The starting design was a helical minibinder of 92 residues, modelled against an ABM domain-containing protein from Pseudonocardiaceae. Every structure and binding outcome described here was computed, and nothing was measured.

Target sequence: MIFIALKAKIRPEKRDEWLKGIAQYTADVNAEPGNISFEYFESTEHPNEFAILEAFVDSAAGEAHVAMDHVKKFFEWMPYQVAERPKIIYQELDGWNDMAEVTPAE

Starting binder sequence: SVYEDLAKYLKENGVEEKSPEEIEKLIDEFFERVKKEFPEYKEELEAAAFMSSMMFIFMVKGKKSAASISKFLAMLESMPSKVPSVLRILLQ

This is the structural model for those sequences.
């Protein structure tokens, strides 16, 4: 599994446009055959600071992803949204593990 | 296209003999230089820089090989761009 974490600070005046764009991009990425997940989150303590978690089945799926038109359009648009250059981690992993120590109480 | 120019720049700098970190540095240096010379394309060059870095990350950084570098360079050479070719100015 290919795992990606991206952190971005969004310009406050672009927030509404960003939320619409990232929602559409999420739908487009989730429709890709090799996408396992694409999820975005906003910091509760720092407004307009977002994290994106992505997973793809393998490196070939990641290569197919960056070749798609909706990805190109997203990265042509993203510089106008961010207050600074985003940070990104790319890692090949086996996947998520359950934390057996933390089971929801009844 | 600016992507074709990046591919030529990387080839001329011996990209196959460079570490992934050195290649990322070469990509950053290329776009920082081009942005200074062509401020009228600043936003387009930021987008191209970001896309180039993402292609590198997805295609090469996790598993660098001669094959993955060749695929990355070929993808750059096929990419359309709103920014015209700038390499001849950089080589002056």
């Amino acid at each position: 599994m290919i795992f990606i974490a991206l952190k971005a600070k969004i310009r406050p005046e672009k927030r509404d446009e960003w939320l619409k764009g990232i929602a559409q991009y999420t739908a487009d990425v989730n429709a890709e055959p090799g996408n396992i997940s694409f999820e975005y989150f906003e910091s509760t303590e720092h407004p307009n600071e977002f994290a994106i978690l992505e997973a793809f089945v393998d490196s070939a799926a990641g290569e197919a992803h960056v070749a798609m038109d909706h990805v190109k359009k997203f990265f042509e648009w993203m510089p106008y949204q961010v207050a600074e250059r985003p940070k990104i981690i790319y890692q090949e992993l086996d996947g998520w593990n359950d934390m057996a120590e933390v089971t929801p109480a009844e | 296209s600016v992507y074709e120019d990046l591919a030529k720049y990387l080839k001329e700098n011996g990209v196959e003999e460079k570490s992934p970190e050195e290649i990322e540095k070469l990509i950053d240096e290329f776009f920082e230089r081009v942005k200074k010379e062509f401020p009228e394309y600043k936003e387009e060059l930021e987008a191209a820089a970001f896309m180039s870095s993402m292609m590198f990350i997805f295609m090469v950084k996790g598993k660098k090989s001669a094959a993955s570098i060749s695929k990355f360079l070929a993808m750059l050479e096929s990419m359309p761009s709103k920014v015209p070719s700038v390499l001849r100015i950089l080589l002056q």

The binder's third helix supplied most of the interface. At one end, its E43, E46 and A47 rested against target Y80, P79 and E76, respectively. In the middle, binder F50 met target M78 and P86, while binder M51, M54 and M55 covered a largely nonpolar surface formed by target V66, K72, F75 and I88. Farther along, binder I57 lay against target strand residues I88 and Y90, and binder F58 sat among target I4, F56, G62, H65, V66 and Y90.

Around this helix, binder D28 and K71 formed salt bridges with target R85 and E63, respectively. Binder M75 touched target V66 and A67, and binder M79 reached target K72. A script chose the mutations, and each design was built from and compared with the best one so far, called the incumbent.

## Design 1

The A47→I variant was predicted to associate with the target less readily than the incumbent. The alanine had sat against target E76, and with isoleucine the binder could not be placed reliably. A branched side chain may need more room than this close approach allows. The starting design was retained.

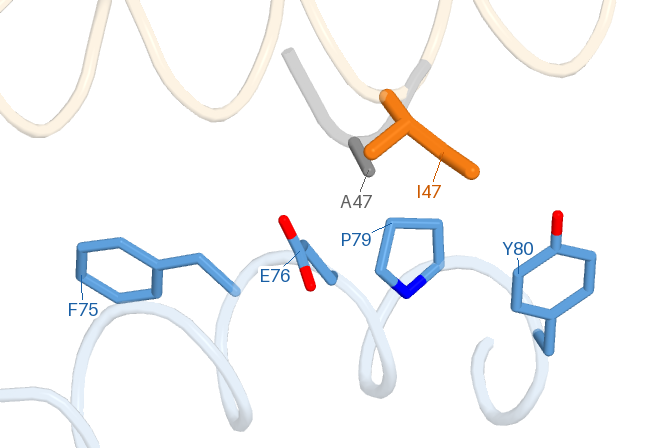
Binder A47→I near target F75, E76, P79 and Y80, with the old side chain in gray, the new one in orange and target residues in blue. Only one of the repeated predictions is pictured each time, with dashes for its possible hydrogen bonds; the text follows the consensus of the predictions, so the two can differ.

## Design 2

Carrying E46→W, the binder was expected to attach about as firmly as before. The tryptophan kept the contact with target P79 and extended to V82 and E84. Binder E43 also gained a salt bridge to target R11, and binder A47 reached target P79. A wider footprint thus brought no clear benefit, and the mutation was dropped.

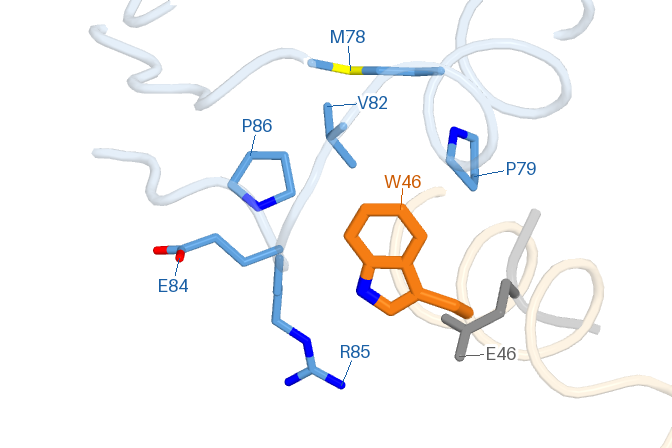
Binder E46→W beside target P79, V82 and E84.

## Design 3

Judged against the incumbent, E32→K + P80→I conferred essentially no change in predicted binding. Neither binder position, 32 in the second helix or 80 in a loop, held a steady target contact before or after, which may explain the tolerance. Binder M55 lost touch with target V66 at no evident cost. Neither mutation was kept.

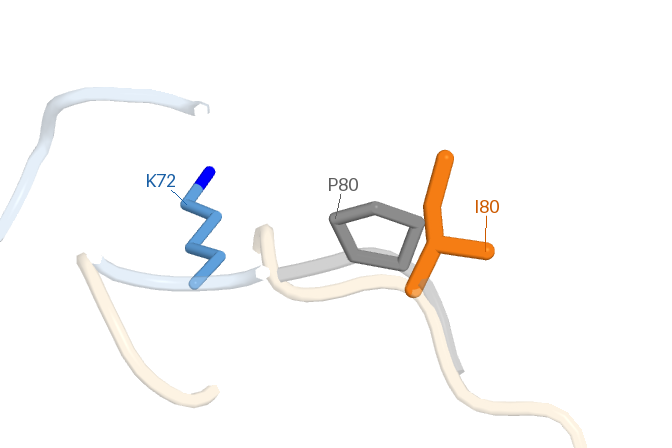
Binder P80→I with target K72.

## Design 4

The G62→A + K71→S variant was modelled as associating less readily and was set aside. The new alanine in the third helix met target S59, where glycine had only grazed target Y90. The serine in the fourth helix gave up the salt bridge to target E63. Other contacts shifted too, with target R85 pairing with binder E32 instead of D28. Either the lost charge pair or the added methyl group could have been responsible.

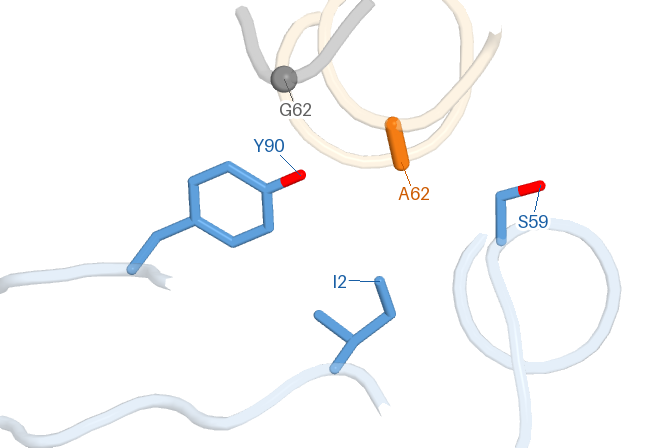
Binder G62→A near target I2, S59 and Y90.

## Design 5

With A47→H + M51→F, the binder was predicted to attach far less firmly. Binder M51 had lain against target V66, K72 and F75, but the variant gave no dependable arrangement to compare. Crowding at binder position 47 would fit the earlier isoleucine result, although the phenylalanine's effect could not be separated. Both mutations were discarded.

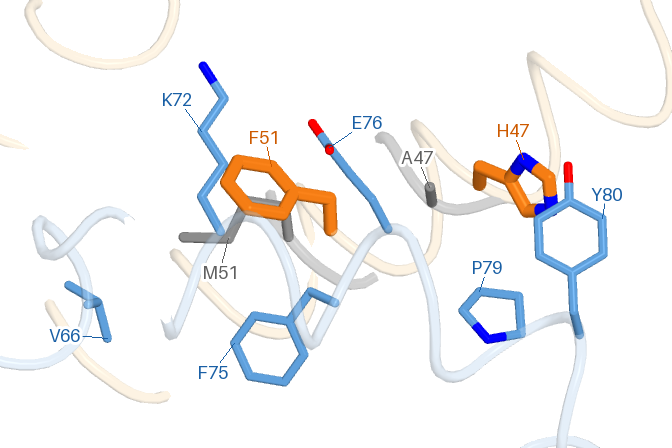
Binder A47→H + M51→F with target V66, K72, F75 and E76.

## Design 6

Relative to the incumbent, E46→D + F58→P greatly diminished computed binding, and the pair was rejected. No reliable complex emerged. Aspartate shortened the side chain that had touched target P79, but proline was the stronger suspect. It removed the ring from the pocket around target I4, H65 and Y90, and it lacks the backbone hydrogen-bond donor that a regular helix uses.

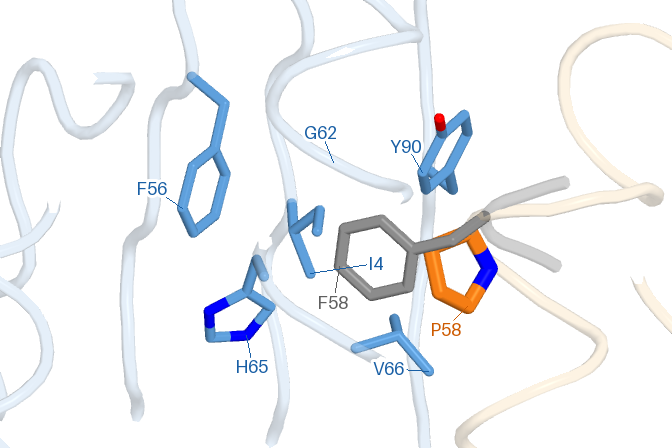
Binder F58→P among target I4, F56, H65, V66 and Y90.

## Design 7

The E32→D + E43→K variant was expected to associate less readily, so the incumbent stood. The new binding arrangement was uncertain. Binder E32 had lacked a steady partner, whereas binder E43 had leaned on target Y80. A lysine there might be repelled by nearby target R11, though the paired mutations left that idea untested.

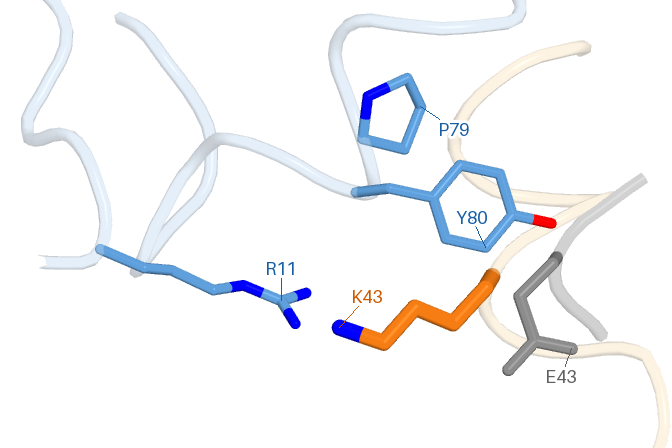
Binder E43→K near target R11, P79 and Y80.

## Design 8

Bearing A47→F + F58→W, the binder was modelled as attaching much less firmly, and neither mutation survived. Both added bulk, one facing target E76 and the other in the pocket by target H65, and the binder found no convincing placement. Enlarging binder A47 had again accompanied a loss, so the tryptophan could not be judged by itself.

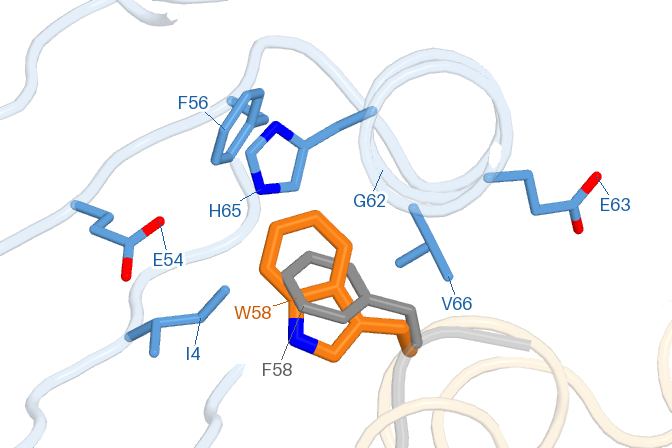
Binder F58→W among target I4, E54, F56, H65 and V66.

## Design 9

Judged against the incumbent, M54→V + M55→V conferred improved predicted binding, and both mutations were carried forward. Binder V54 kept target F75 but let go of I88, while binder V55 no longer steadily touched target V66. Binder F58 also lost target F56.

The gains appeared elsewhere. Binder Y3 formed a hydrogen bond to target E76, binder M51 reached that same residue, and binder E43 made a backbone hydrogen bond with target Y80. Replacing long, flexible methionines with compact valines may have let the helix settle more favorably, though neither mutation was tested alone.

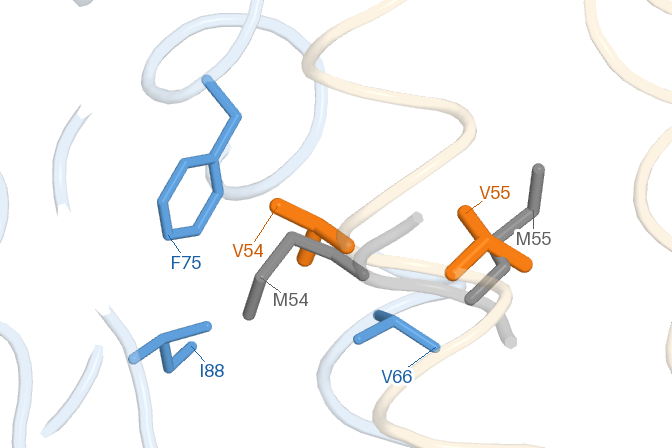
Binder M54→V + M55→V facing target V66, F75 and I88.

## Design 10

The I57→L + F58→Y variant was predicted to associate about as readily as the incumbent and was not adopted. Leucine kept target Y90 and added I88. Tyrosine met the same target residues as phenylalanine had: I4, G62, H65, V66 and Y90. The pocket appeared to accept a similar ring without rewarding its hydroxyl.

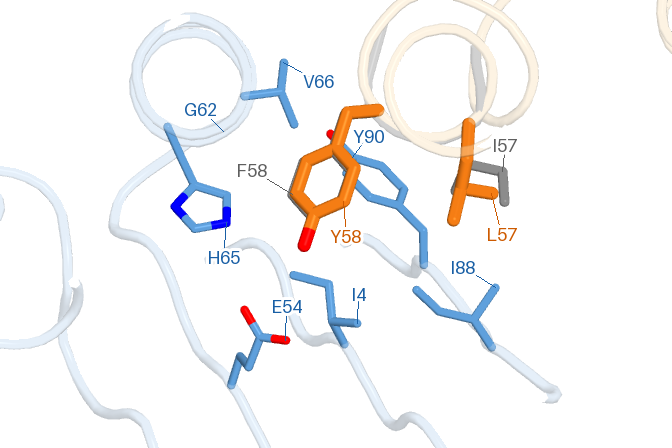
Binder I57→L + F58→Y with target I4, H65, V66, I88 and Y90.

## Design 11

Carrying V54→F + M75→E, the binder was expected to attach less firmly, and the pair was dropped. The phenylalanine spread beyond target F75 to V66, V71 and I88. The glutamate, in the fourth helix, traded contacts with target V66 and A67 for a salt bridge to K72. However, binder Y3 and A47 lost target E76, and binder E43 lost its hydrogen bond to target Y80. Local gains may have come at the expense of the overall fit.

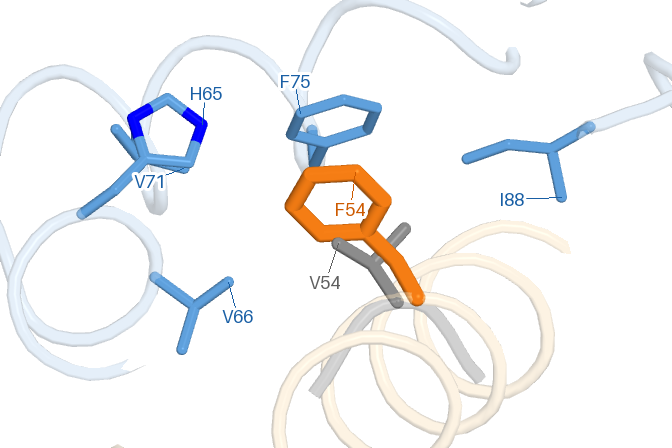
Binder V54→F beside target V66, V71, F75 and I88.

## Design 12

Compared with the incumbent, F50→L + M51→Y improved modelled binding, and this design took its place. Leucine preserved the contacts that binder F50 had by then made with target F75, M78 and P79, giving up P86. Tyrosine stayed against target K72 and F75, exchanged E76 for V71, and formed a hydrogen bond to the backbone of target V66.

A tyrosine can cover nonpolar surface while satisfying a backbone polar group, which plausibly helped, although the leucine may have contributed. The gain came despite binder E43 losing its hydrogen bond to target Y80 and binder M59 loosening from target E63 and V66.

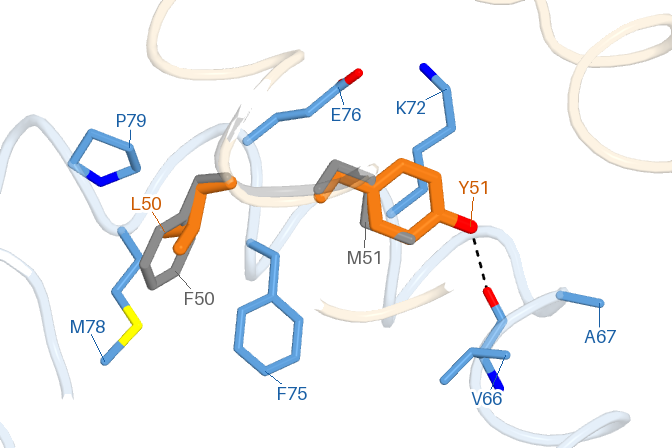
Binder F50→L + M51→Y with target V66, K72, F75, M78 and P79.

## Design 13

The V15→A variant was computed to associate more readily and became the incumbent. This binder loop position had no steady target contact with either side chain. Elsewhere, binder Y3 met target K72, binder K63 formed a salt bridge with target E63, and binder K64 settled against target E92. An indirect adjustment of the fold was possible, but the contacts did not reveal how the alanine acted.

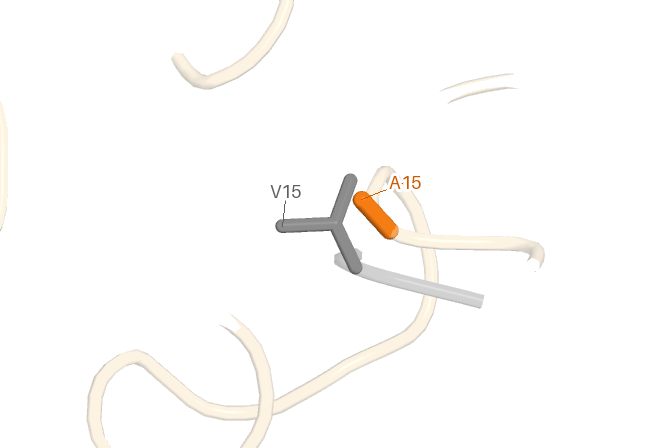
Binder V15→A, with no target residue close enough to be drawn.

## Design 14

With E46→S + K64→H, the binder was predicted to attach far less firmly, and both mutations were rejected. Serine merely brushed target P79, as glutamate had. In the loop, however, histidine lost all the backbone hydrogen bonding and close contact that lysine had made with target E92. Binder Y3 also parted from target K72 and E76, and binder F58 traded target Y90 for F56. Loss of the loop's attachment seemed the likelier cause.

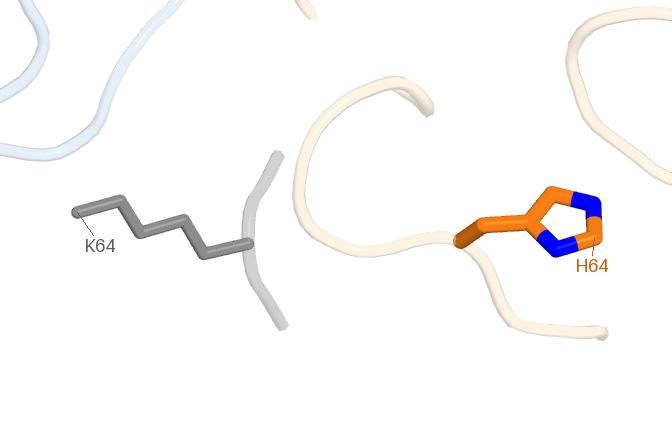
Binder K64→H, with the old binder laid onto the new pose and no target residue near enough to be drawn.

## Design 15

Judged against the incumbent, M59→Y + M75→I left expected binding about the same. Binder M59 had only skimmed target E63 and V66, whereas tyrosine lay against both and formed a hydrogen bond to the E63 backbone. Isoleucine preserved the contact with target A67. Binder Y51 lost target V71, perhaps offsetting the gains, and the incumbent remained.

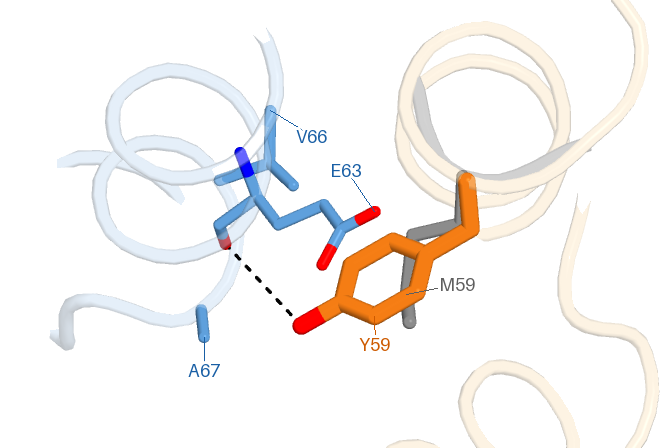
Binder M59→Y beside target E63, V66 and A67.

## Design 16

The I57→S + F58→R variant was predicted to associate much less readily and was discarded. It yielded no trustworthy complex. Serine removed nonpolar bulk that had covered target Y90, and arginine put a charge where a ring had met target I4 and V66. Burying that charge would probably be costly.

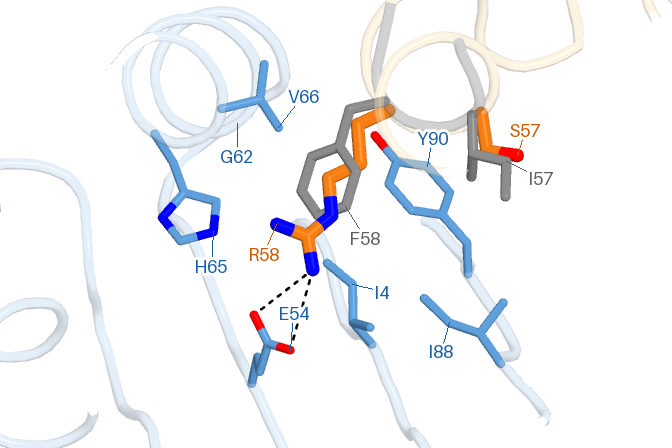
Binder I57→S + F58→R with target I4, H65, V66, I88 and Y90.

## Design 17

Carrying F58→L + M79→V, the binder was modelled as attaching far less firmly, so neither mutation was kept. Leucine still reached target I4, V66 and Y90 but lost G62 and H65. The loop valine made fuller contact with target K72 than methionine had, while binder Y3 lost that residue and binder K64 no longer nestled against target E92. This suggested that the pocket needed a ring's shape as well as hydrophobicity, though the valine could have shared the blame.

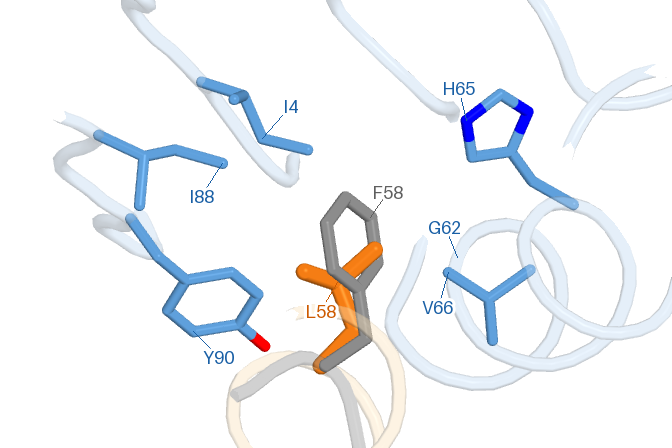
Binder F58→L among target I4, G62, H65, V66 and Y90.

## Design 18

Set against the incumbent, L50→N + F58→N sharply diminished predicted binding and was rejected. The binder could no longer be positioned with confidence. Small polar amides had replaced both the leucine on target F75, M78 and P79 and the ring in the pocket, probably leaving these nonpolar surfaces without suitable partners.

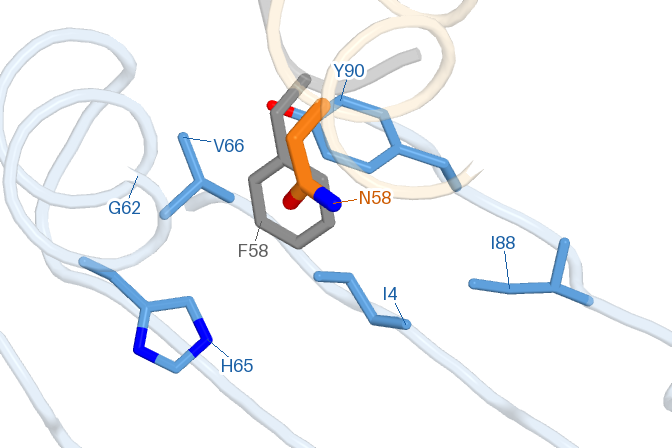
Binder F58→N among target I4, H65, V66 and Y90.

## The final design and what the target favored

Design 13 was the best overall, with far stronger predicted binding than the start and a confidently modelled interface. It carried V15→A + F50→L + M51→Y + M54→V + M55→V.

Final binder sequence: SVYEDLAKYLKENGAEEKSPEEIEKLIDEFFERVKKEFPEYKEELEAAALYSSVVFIFMVKGKKSAASISKFLAMLESMPSKVPSVLRILLQ

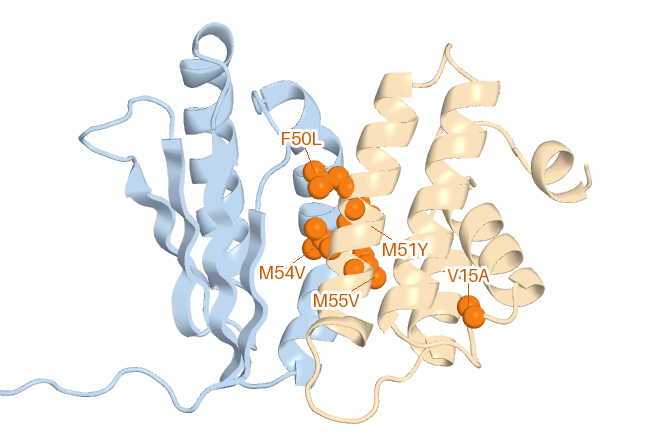
The whole final complex, with the target in pale blue, the binder in pale orange and side chains that differ from the start as orange spheres.

The predictions favored a closely fitted third helix with phenylalanine or tyrosine at binder position 58, in the pocket lined by target I4, G62, H65, V66 and Y90, and a nonpolar neighbor at 57. They preferred compact valines at binder 54 and 55, and leucine at 50 together with a tyrosine at 51 able to reach the target V66 backbone. Each of these preferences rested on paired mutations.

At the edges, the favored design held binder Y3 against target K72 and E76, binder E43 against target Y80, binder K63 and K71 against target E63, and binder K64 against target E92. Away from the interface, alanine was preferred to valine at binder 15.

The predictions argued against enlarging binder A47, replacing the ring at 58 with an aliphatic, polar, charged or helix-breaking residue, and, more tentatively, adding bulk at 54, reversing the charge at 43 or removing the lysines at 64 and 71. Extra contacts alone were often not enough, and the target appeared to favor side chains that let the whole binder stay seated.